Engineer: The target is a bacterial RidA family protein.

Target sequence: MGDTIYVAGTVGFEYDTKTISDDPAEQTRQTFRNIESALAEIGSSFSDVVRMITYYTDQNDWDAIGEVLREQLKDVRPVNAGARVGLFDPRKVEISAIAVRKSI

Starting nanobody: QVQLVESGGGLVQAGGSLRLSCAASGSISRFNRLGWYRQAPGKQRELVAVILPNGVKIYADSVEGRSTISSDNAKNTVYLQLSSLKPEDTAVYYCNAREVLSPNGLESVDYWGQGTQVTVSS

Co-folded model of the target and the binder:
Amino acid sequence: MGDTIYVAGTVGFEYDTKTISDDPAEQTRQTFRNIESALAEIGSSFSDVVRMITYYTDQNDWDAIGEVLREQLKDVRPVNAGARVGLFDPRKVEISAIAVRKSI
Amino acid sequence: QVQLVESGGGLVQAGGSLRLSCAASGSISRFNRLGWYRQAPGKQRELVAVILPNGVKIYADSVEGRSTISSDNAKNTVYLQLSSLKPEDTAVYYCNAREVLSPNGLESVDYWGQGTQVTVSS
């Protein structure tokens, strides 16, 4: 029970520069970097992620988002789903994840 | 040394809500991780929720959907809102902060508060 964790919806905000890209592919890459950093701080990694949901706003962005997803997830293979939703500008992508931390 | 002081614990009926607060003696922006852990009698300390500098929030399965972690940098305070409380949530709740001391991330310090008791009656 304590081995399962939930990463709340995360967007591609670059915290150090306080900016977010206009490019949905770059928003997706930054979202992955943000989640990876957070998982590392609790002794986890993307290899522990078992489920993802990718929320996006514009159907026309999906090919670019999907290409990044395929690249970033090629070695992990979580159960992944996409859902078209309303996000407040300038957010084009939001990702939530479930990870199961390995026992020692 | 950083000091963390928890408040907001107490006795609450099942189904109720509590807001826990943790005041830090210095700027919370220096920490790589801020969060809440809890320990029930006879059990190991377990993660409840953490918030990272990049805004990412992570929750344990046991409290997902029933808790919200947040921070206020101006007040150097981190909060945990608990709702729909169950007797199983009875524990001492500890505030935790982690500071990385080296550029390679291999040297770090965890700071802990003294804890605040949460008791949920049925």
């Amino acid at each position: 029970m304590g081995d399962t964790i939930y990463v709340a919806g995360t967007v591609g905000f670059e915290y150090d520069t306080k900016t977010i890209s206009d490019d949905p592919a770059e928003q997706t890459r930054q979202t992955f970097r943000n989640i990876e950093s957070a998982l590392a701080e609790i002794g986890s990694s993307f290899s522990d992620v078992v489920r993802m949901i990718t929320y996006y706003t514009d159907q026309n962005d999906w090919d670019a988002i999907g290409e990044v997803l395929r690249e970033q997830l090629k070695d992990v293979r979580p159960v992944n789903a996409g859902a078209r939703v309303g996000l407040f500008d300038p957010r084009k992508v939001e990702i939530s994840a479930i990870a199961v931390r390995k026992s020692i | 040394q950083v000091q963390l002081v928890e408040s907001g614990g107490g006795l609450v009926q099942a189904g109720g809500s509590l807001r826990l607060s943790c005041a830090a003696s210095g700027s919370i922006s220096r920490f790589n991780r801020l969060g809440w852990y809890r320990q029930a009698p006879g059990k190991q300390r377990e993660l409840v929720a953490v918030i990272l500098p990049n805004g990412v929030k992570i929750y344990a399965d046991s409290v997902e959907g029933r808790s919200t972690i947040s921070s206020d940098n101006a007040k150097n305070t981190v909060y945990l809102q608990l709702s729909s409380l169950k007797p199983e949530d009875t524990a001492v709740y500890y505030c935790n902060a982690r500071e990385v001391l080296s550029p390679n991330g291999l040297e770090s310090v965890d700071y802990w508060g003294q804890g605040t008791q949460v008791t949920v009656s049925s």

Everything said here about structures and binding is a computed prediction, not an assay result.

What does P53L+I58F do, numbering the nanobody sequentially along its chain?

Analyst: That mutant is predicted to bind much more weakly, so the starting design remains the incumbent. Both positions are in CDR2, where P53 rests on target Y15 and I58 nestles among target I5, V7, A38, L39 and I42. Phenylalanine may be too bulky for that hydrophobic patch, but the mutant has no reliable bound structure, and neither mutation is isolated.

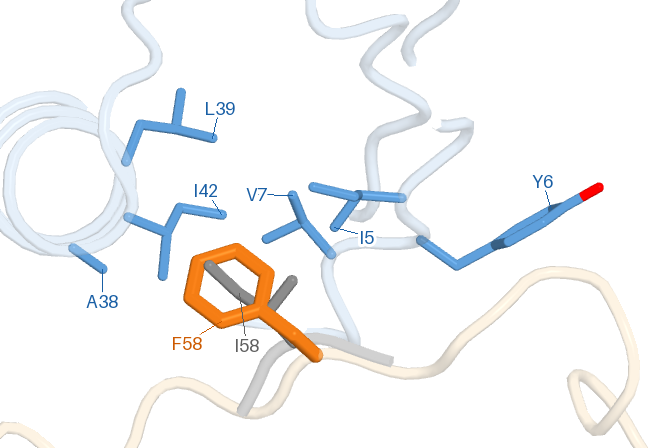
I58F beside target I5, Y6, V7, A38, L39 and I42, with the old side chain gray, the new one orange and target residues blue. Dashes in these pictures mark polar contacts in a single prediction; some don't hold up in repeat predictions, and the text doesn't count them.

Engineer: What about L52V?

Analyst: Predicted binding is much tighter, and this becomes the incumbent. Like leucine, the valine in CDR2 contacts A38 and E41 on a target helix. The gains lie elsewhere: binder framework residue L47 now meets target I42, and binder N54 meets target Y15. The shorter side chain may let the surfaces settle closer together.

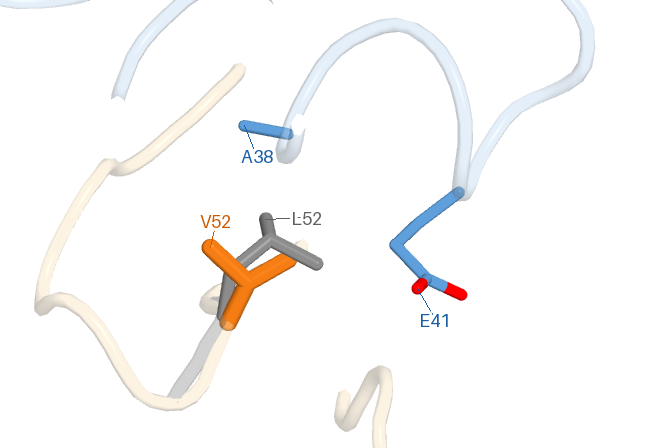
L52V with target A38 and E41.

Engineer: And N32I+V56I+I58T+R98M on top of that?

Analyst: It is predicted to bind far more weakly and is dropped. In the incumbent, N32 in CDR1 only grazes target E41, while R98 in CDR3 forms a salt bridge with it. V56 in CDR2 lies against target T10, N34 and A38. Methionine cannot make that salt bridge, and threonine brings a polar group to the hydrophobic site of I58. Either could hurt, but no dependable pose emerges to show what happens.

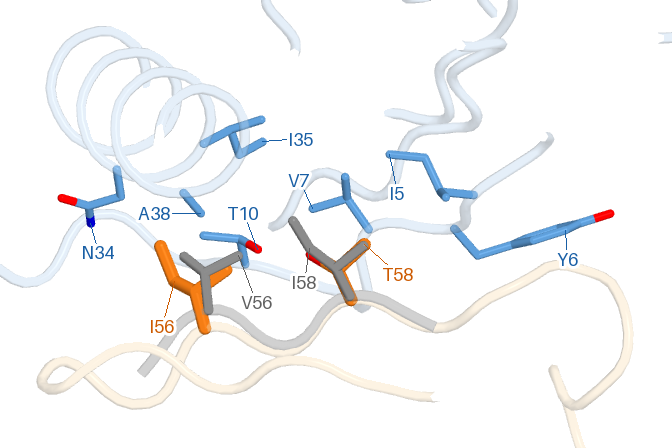
I58T and V56I, with the mutant laid onto the earlier design's pose, near target I5, V7, T10, N34 and A38.

Engineer: How does Y59V fare?

Analyst: The prediction is weaker binding, so tyrosine stays. This CDR2 residue pairs its backbone with that of Y6 on a target strand, and valine keeps that hydrogen bond. What disappears is the tyrosine's packing against target A8, which suggests that the larger side chain adds something to the backbone pairing.

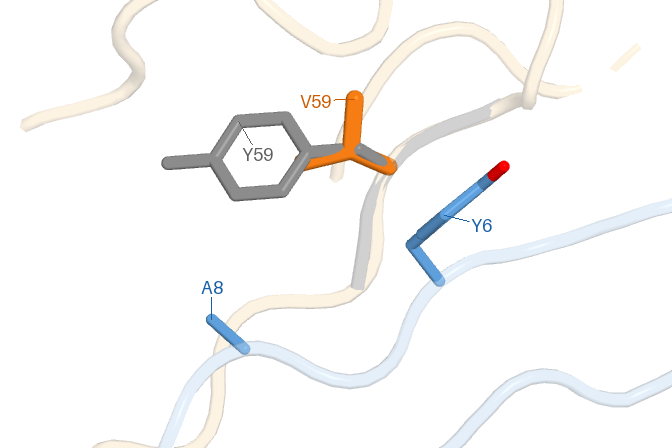
Y59V alongside target Y6 and A8.

Engineer: What happens with R33K+N54P?

Analyst: This mutant is predicted to bind more tightly and takes over as incumbent. In CDR1, K33 still touches target E41 but lacks the arginine's hydrogen bond to its backbone. P54 keeps the packing on target Y15 and N34 while giving up the hydrogen bond to the N34 backbone. Elsewhere, the backbone of binder S29 gains a hydrogen bond to Y15, and binder V56 loses target T10. Proline may stiffen CDR2 in a useful shape, though the credit belongs to the pair.

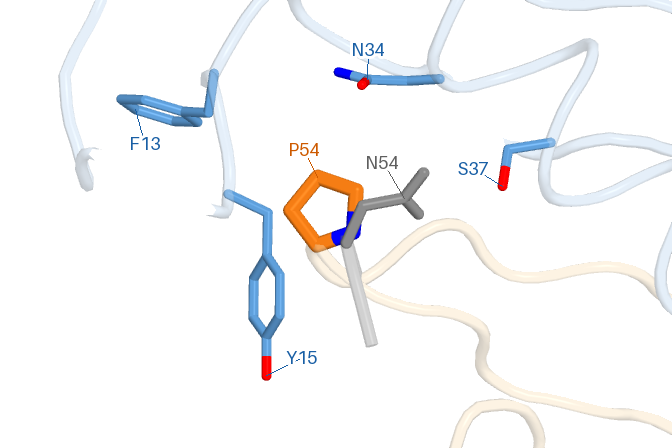
N54P among target F13, Y15, N34 and S37.

Engineer: Take S29W+V56A next.

Analyst: Binding is predicted to be much weaker, and the incumbent stands. In CDR1, W29 retains the backbone hydrogen bond to target Y15 and adds packing on Y15 and K18. But where V56 sits against target N34 and A38, alanine hardly reaches them. Binder L47 also loses target I42, although binder Y59 picks up target A8. An underfilled site at 56 is a plausible cause, but the tryptophan could contribute.

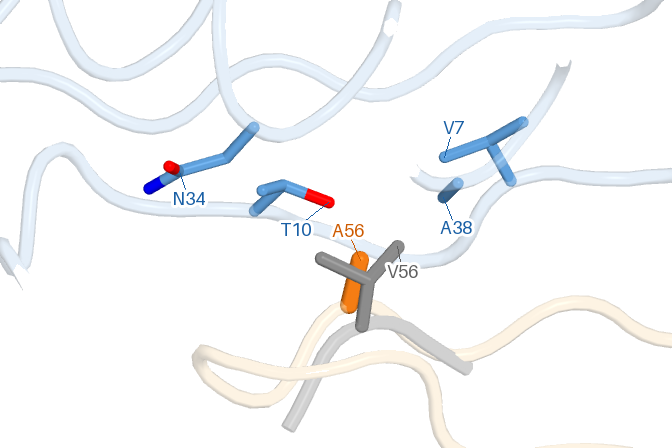
V56A with target V7, T10, N34 and A38.

Engineer: What about S29G+P53R?

Analyst: Predicted binding is about the same, so neither mutation is adopted here. Glycine loses the serine's backbone hydrogen bond to target Y15 and only brushes that residue. Arginine at 53 lies against Y15 as proline does, perhaps using the nonpolar stretch of its side chain.

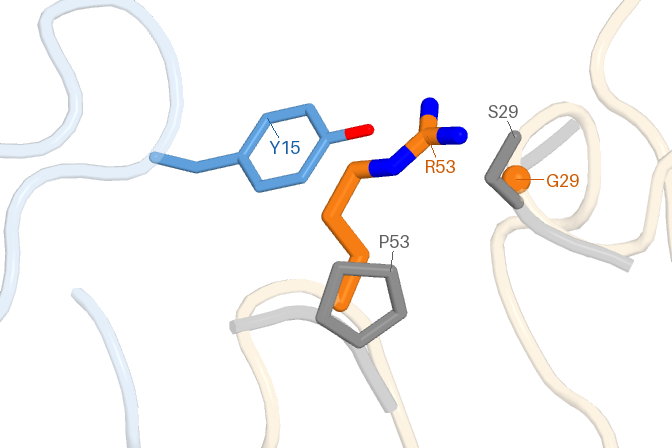
P53R and S29G near target Y15.

Engineer: And I28D+S29G+N32R+G105S?

Analyst: These are predicted to tighten binding, and all four enter the incumbent. Where N32 scarcely reaches target E41, R32 packs against it and forms a salt bridge. Positions 28 in CDR1 and 105 in CDR3 have no lasting target contact before or after. G29 gives up the hydrogen bond to target Y15, and binder V56 regains target T10. The new charge pairing is the likeliest explanation, although N32R is not isolated.

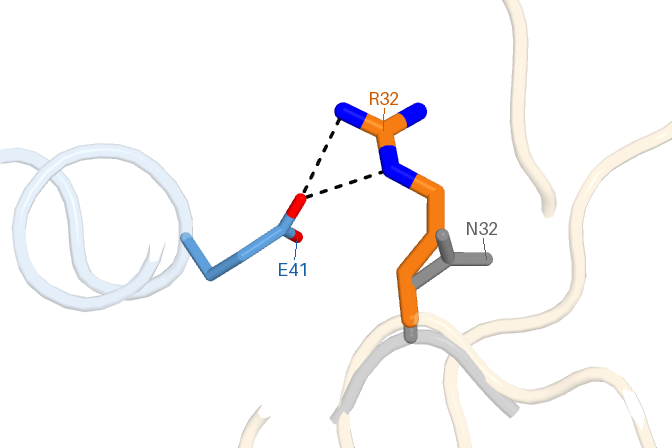
N32R with target E41.

Engineer: How does V56H+K57I+I58F+R98N compare?

Analyst: It is predicted to bind far more weakly, and none of it is kept. The incumbent's K57, in CDR2, makes a backbone hydrogen bond with the backbone of target A8, flanked by the packing of V56 and I58. Rings at 56 and 58 could crowd that stretch. Asparagine at 98 also removes the charge that pairs with target E41. With no trustworthy pose for the mutant, these remain inferences.

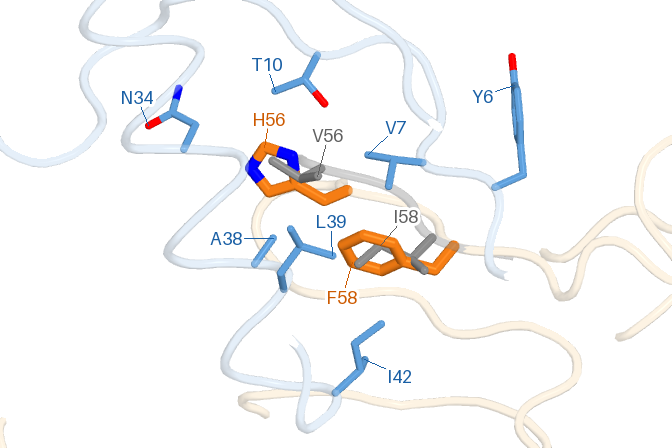
I58F and V56H among target V7, T10, N34, A38, L39 and I42.

Engineer: What does R32D+P54V+V56L+K57F do?

Analyst: Much weaker binding is predicted, leaving the incumbent in place. Aspartate replaces the salt-bridging R32 with a charge that should repel target E41. The mutant also changes P54, which now rests on target F13, Y15 and N34, enlarges V56, and puts an aromatic ring at the position paired with target A8. It yields no convincing complex, so the blame cannot be divided.

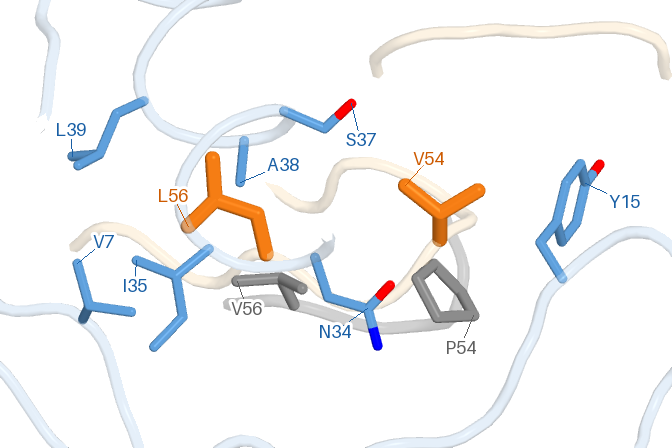
P54V and V56L, with the mutant laid onto the earlier design's pose, near target V7, Y15, N34 and A38.

Engineer: And K33N+P54L+V56Y+Y59L?

Analyst: This one is also predicted to bind much more weakly and is set aside. It removes the positive K33 beside target E41, replaces the proline against target F13, Y15 and N34, and changes the residue paired with target Y6. Tyrosine may also be too large for the space V56 fills. The bound arrangement is too uncertain to say which contacts survive.

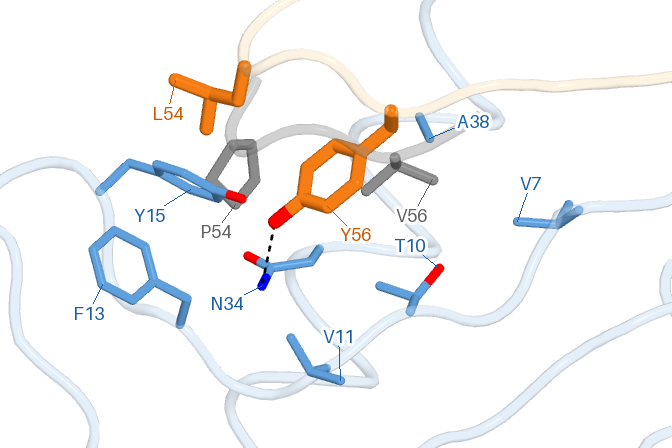
V56Y and P54L near target T10, F13, Y15, N34 and A38.

Engineer: What about P54R alone?

Analyst: That single mutation is predicted to weaken binding greatly, so proline stays. Arginine still packs on target Y15 and N34, and its backbone gains a hydrogen bond to Y15. However, the contact with target F13 goes, and neighboring binder P53 loses Y15. A long, flexible, charged side chain seems to suit this site less well than a compact one.

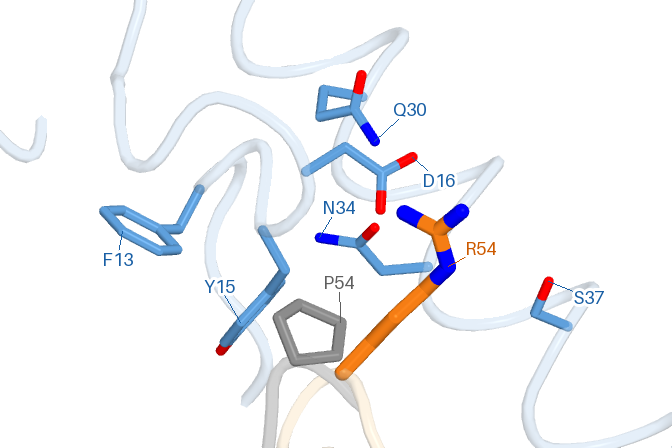
P54R among target F13, Y15, D16, Q30, N34 and S37.

Engineer: And P53R alone?

Analyst: There is essentially no change in predicted binding, and the incumbent keeps P53. Either residue packs on target Y15. The same substitution thus has very different modelled effects at adjacent positions, perhaps because 53 leans on Y15 alone while 54 must fit among several target residues.

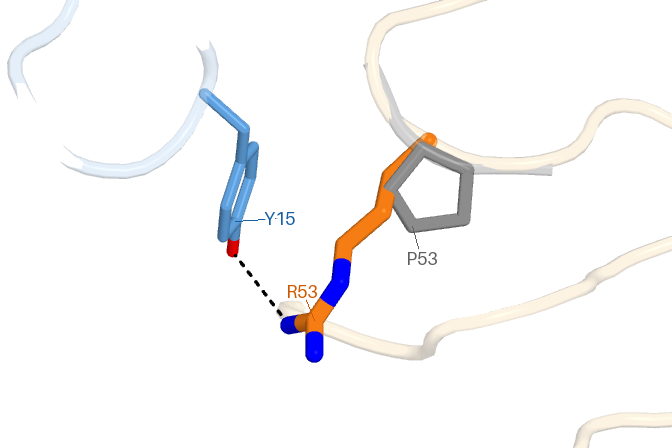
P53R against target Y15.

Engineer: What does the reversion D28I do?

Analyst: It is predicted to bind about as well as the incumbent, which retains D28. Neither side chain holds a contact with the target. The backbone of binder G29 gains a hydrogen bond to target Y15, with no evident benefit. This suggests that I28D contributes little to the earlier gain.

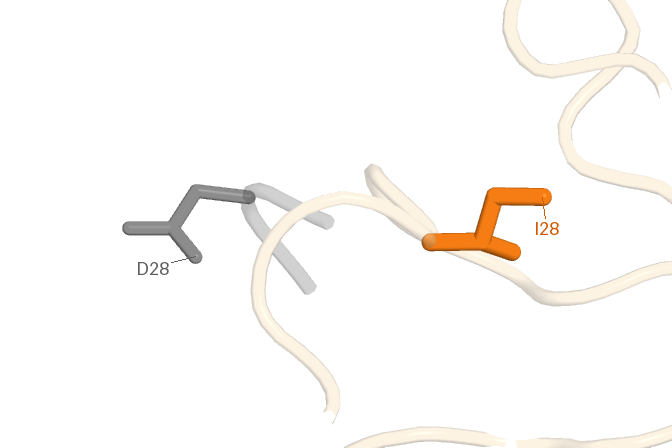
D28I, with the old binder laid onto the new pose and no target residue close enough to draw.

Engineer: How about E99D+V109E?

Analyst: Predicted binding holds roughly level, and the pair is not carried forward. Both CDR3 positions lack persistent target contacts, before and after. Binder V56 loses its contact with target T10, apparently at little cost.

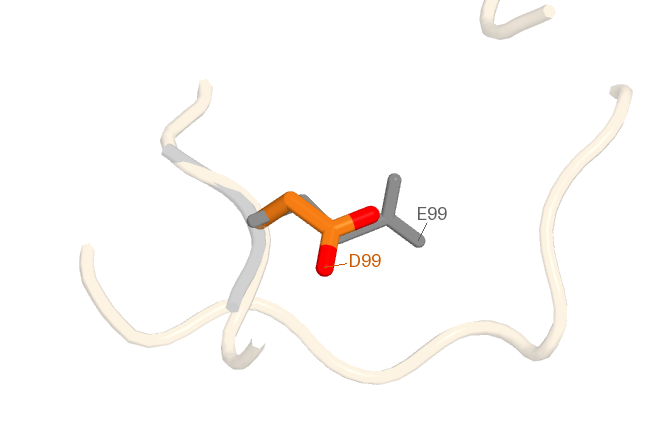
E99D, with no target residue near enough to draw.

Engineer: And K33L+K57W+Y59I+R98Y?

Analyst: The mutant is predicted to bind far more weakly, so the incumbent stays. It strips the positive charges of K33 and R98 from around target E41. It also changes K57 and Y59, whose backbones pair with target A8 and Y6. Backbone bonds can survive a substitution, but new side chains may disturb their alignment. No reliable pose is available to separate these effects.

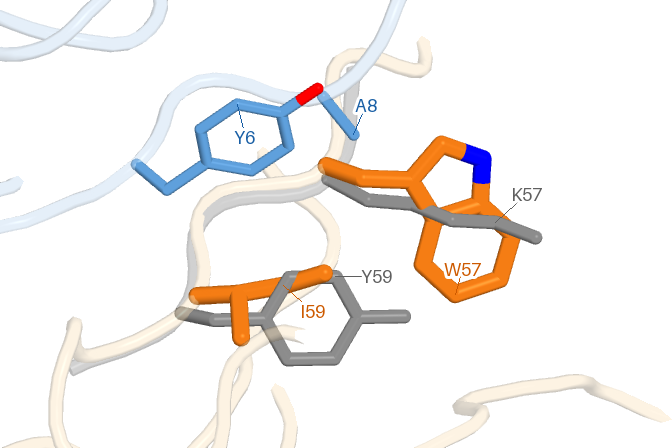
K57W and Y59I beside target Y6 and A8.

Engineer: Which design comes out best overall?

Analyst: It is the one carrying I28D+S29G+N32R+R33K+L52V+N54P+G105S. It is predicted to bind much more tightly than the starting nanobody, and its modelled interface is a confident one.

Final sequence: QVQLVESGGGLVQAGGSLRLSCAASGSDGRFRKLGWYRQAPGKQRELVAVIVPPGVKIYADSVEGRSTISSDNAKNTVYLQLSSLKPEDTAVYYCNAREVLSPNSLESVDYWGQGTQVTVSS

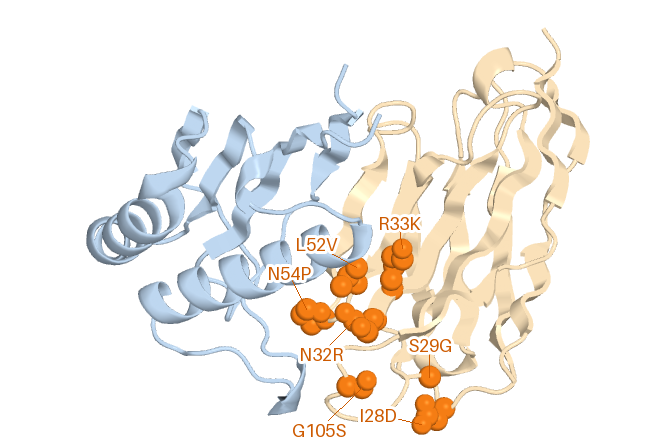
The whole final complex, with the target pale blue, the binder pale orange and side chains that differ from the start as orange spheres.

Engineer: So what does this target want from a binder?

Analyst: The predictions favor a binder that runs along the target's strand and packs against the neighboring helix. Binder K57, Y59 and D61 pair backbones with target A8, Y6 and T4, and framework residues D61 and E64 also contact Y6. Tyrosine does better than valine at 59.

For packing, they favor modestly sized nonpolar side chains: valine at 52 against target A38 and E41, proline at 54 against target F13, Y15 and N34, valine at 56 against target N34 and A38, and isoleucine at 58 in the hydrophobic patch, with binder L47 on target I42. Around target E41 they favor positive charge, with salt bridges from binder R32 and R98 and packing from K33. Positions 28, 53, 99 and 109 tolerate the substitutions tried.

They disfavor arginine at 54 and the longer leucine at 52. Every mutant that changes V56, I58 or R98, or makes position 32 acidic, is also predicted to bind much more weakly. Those changes always come with others, so the case for avoiding each is less certain.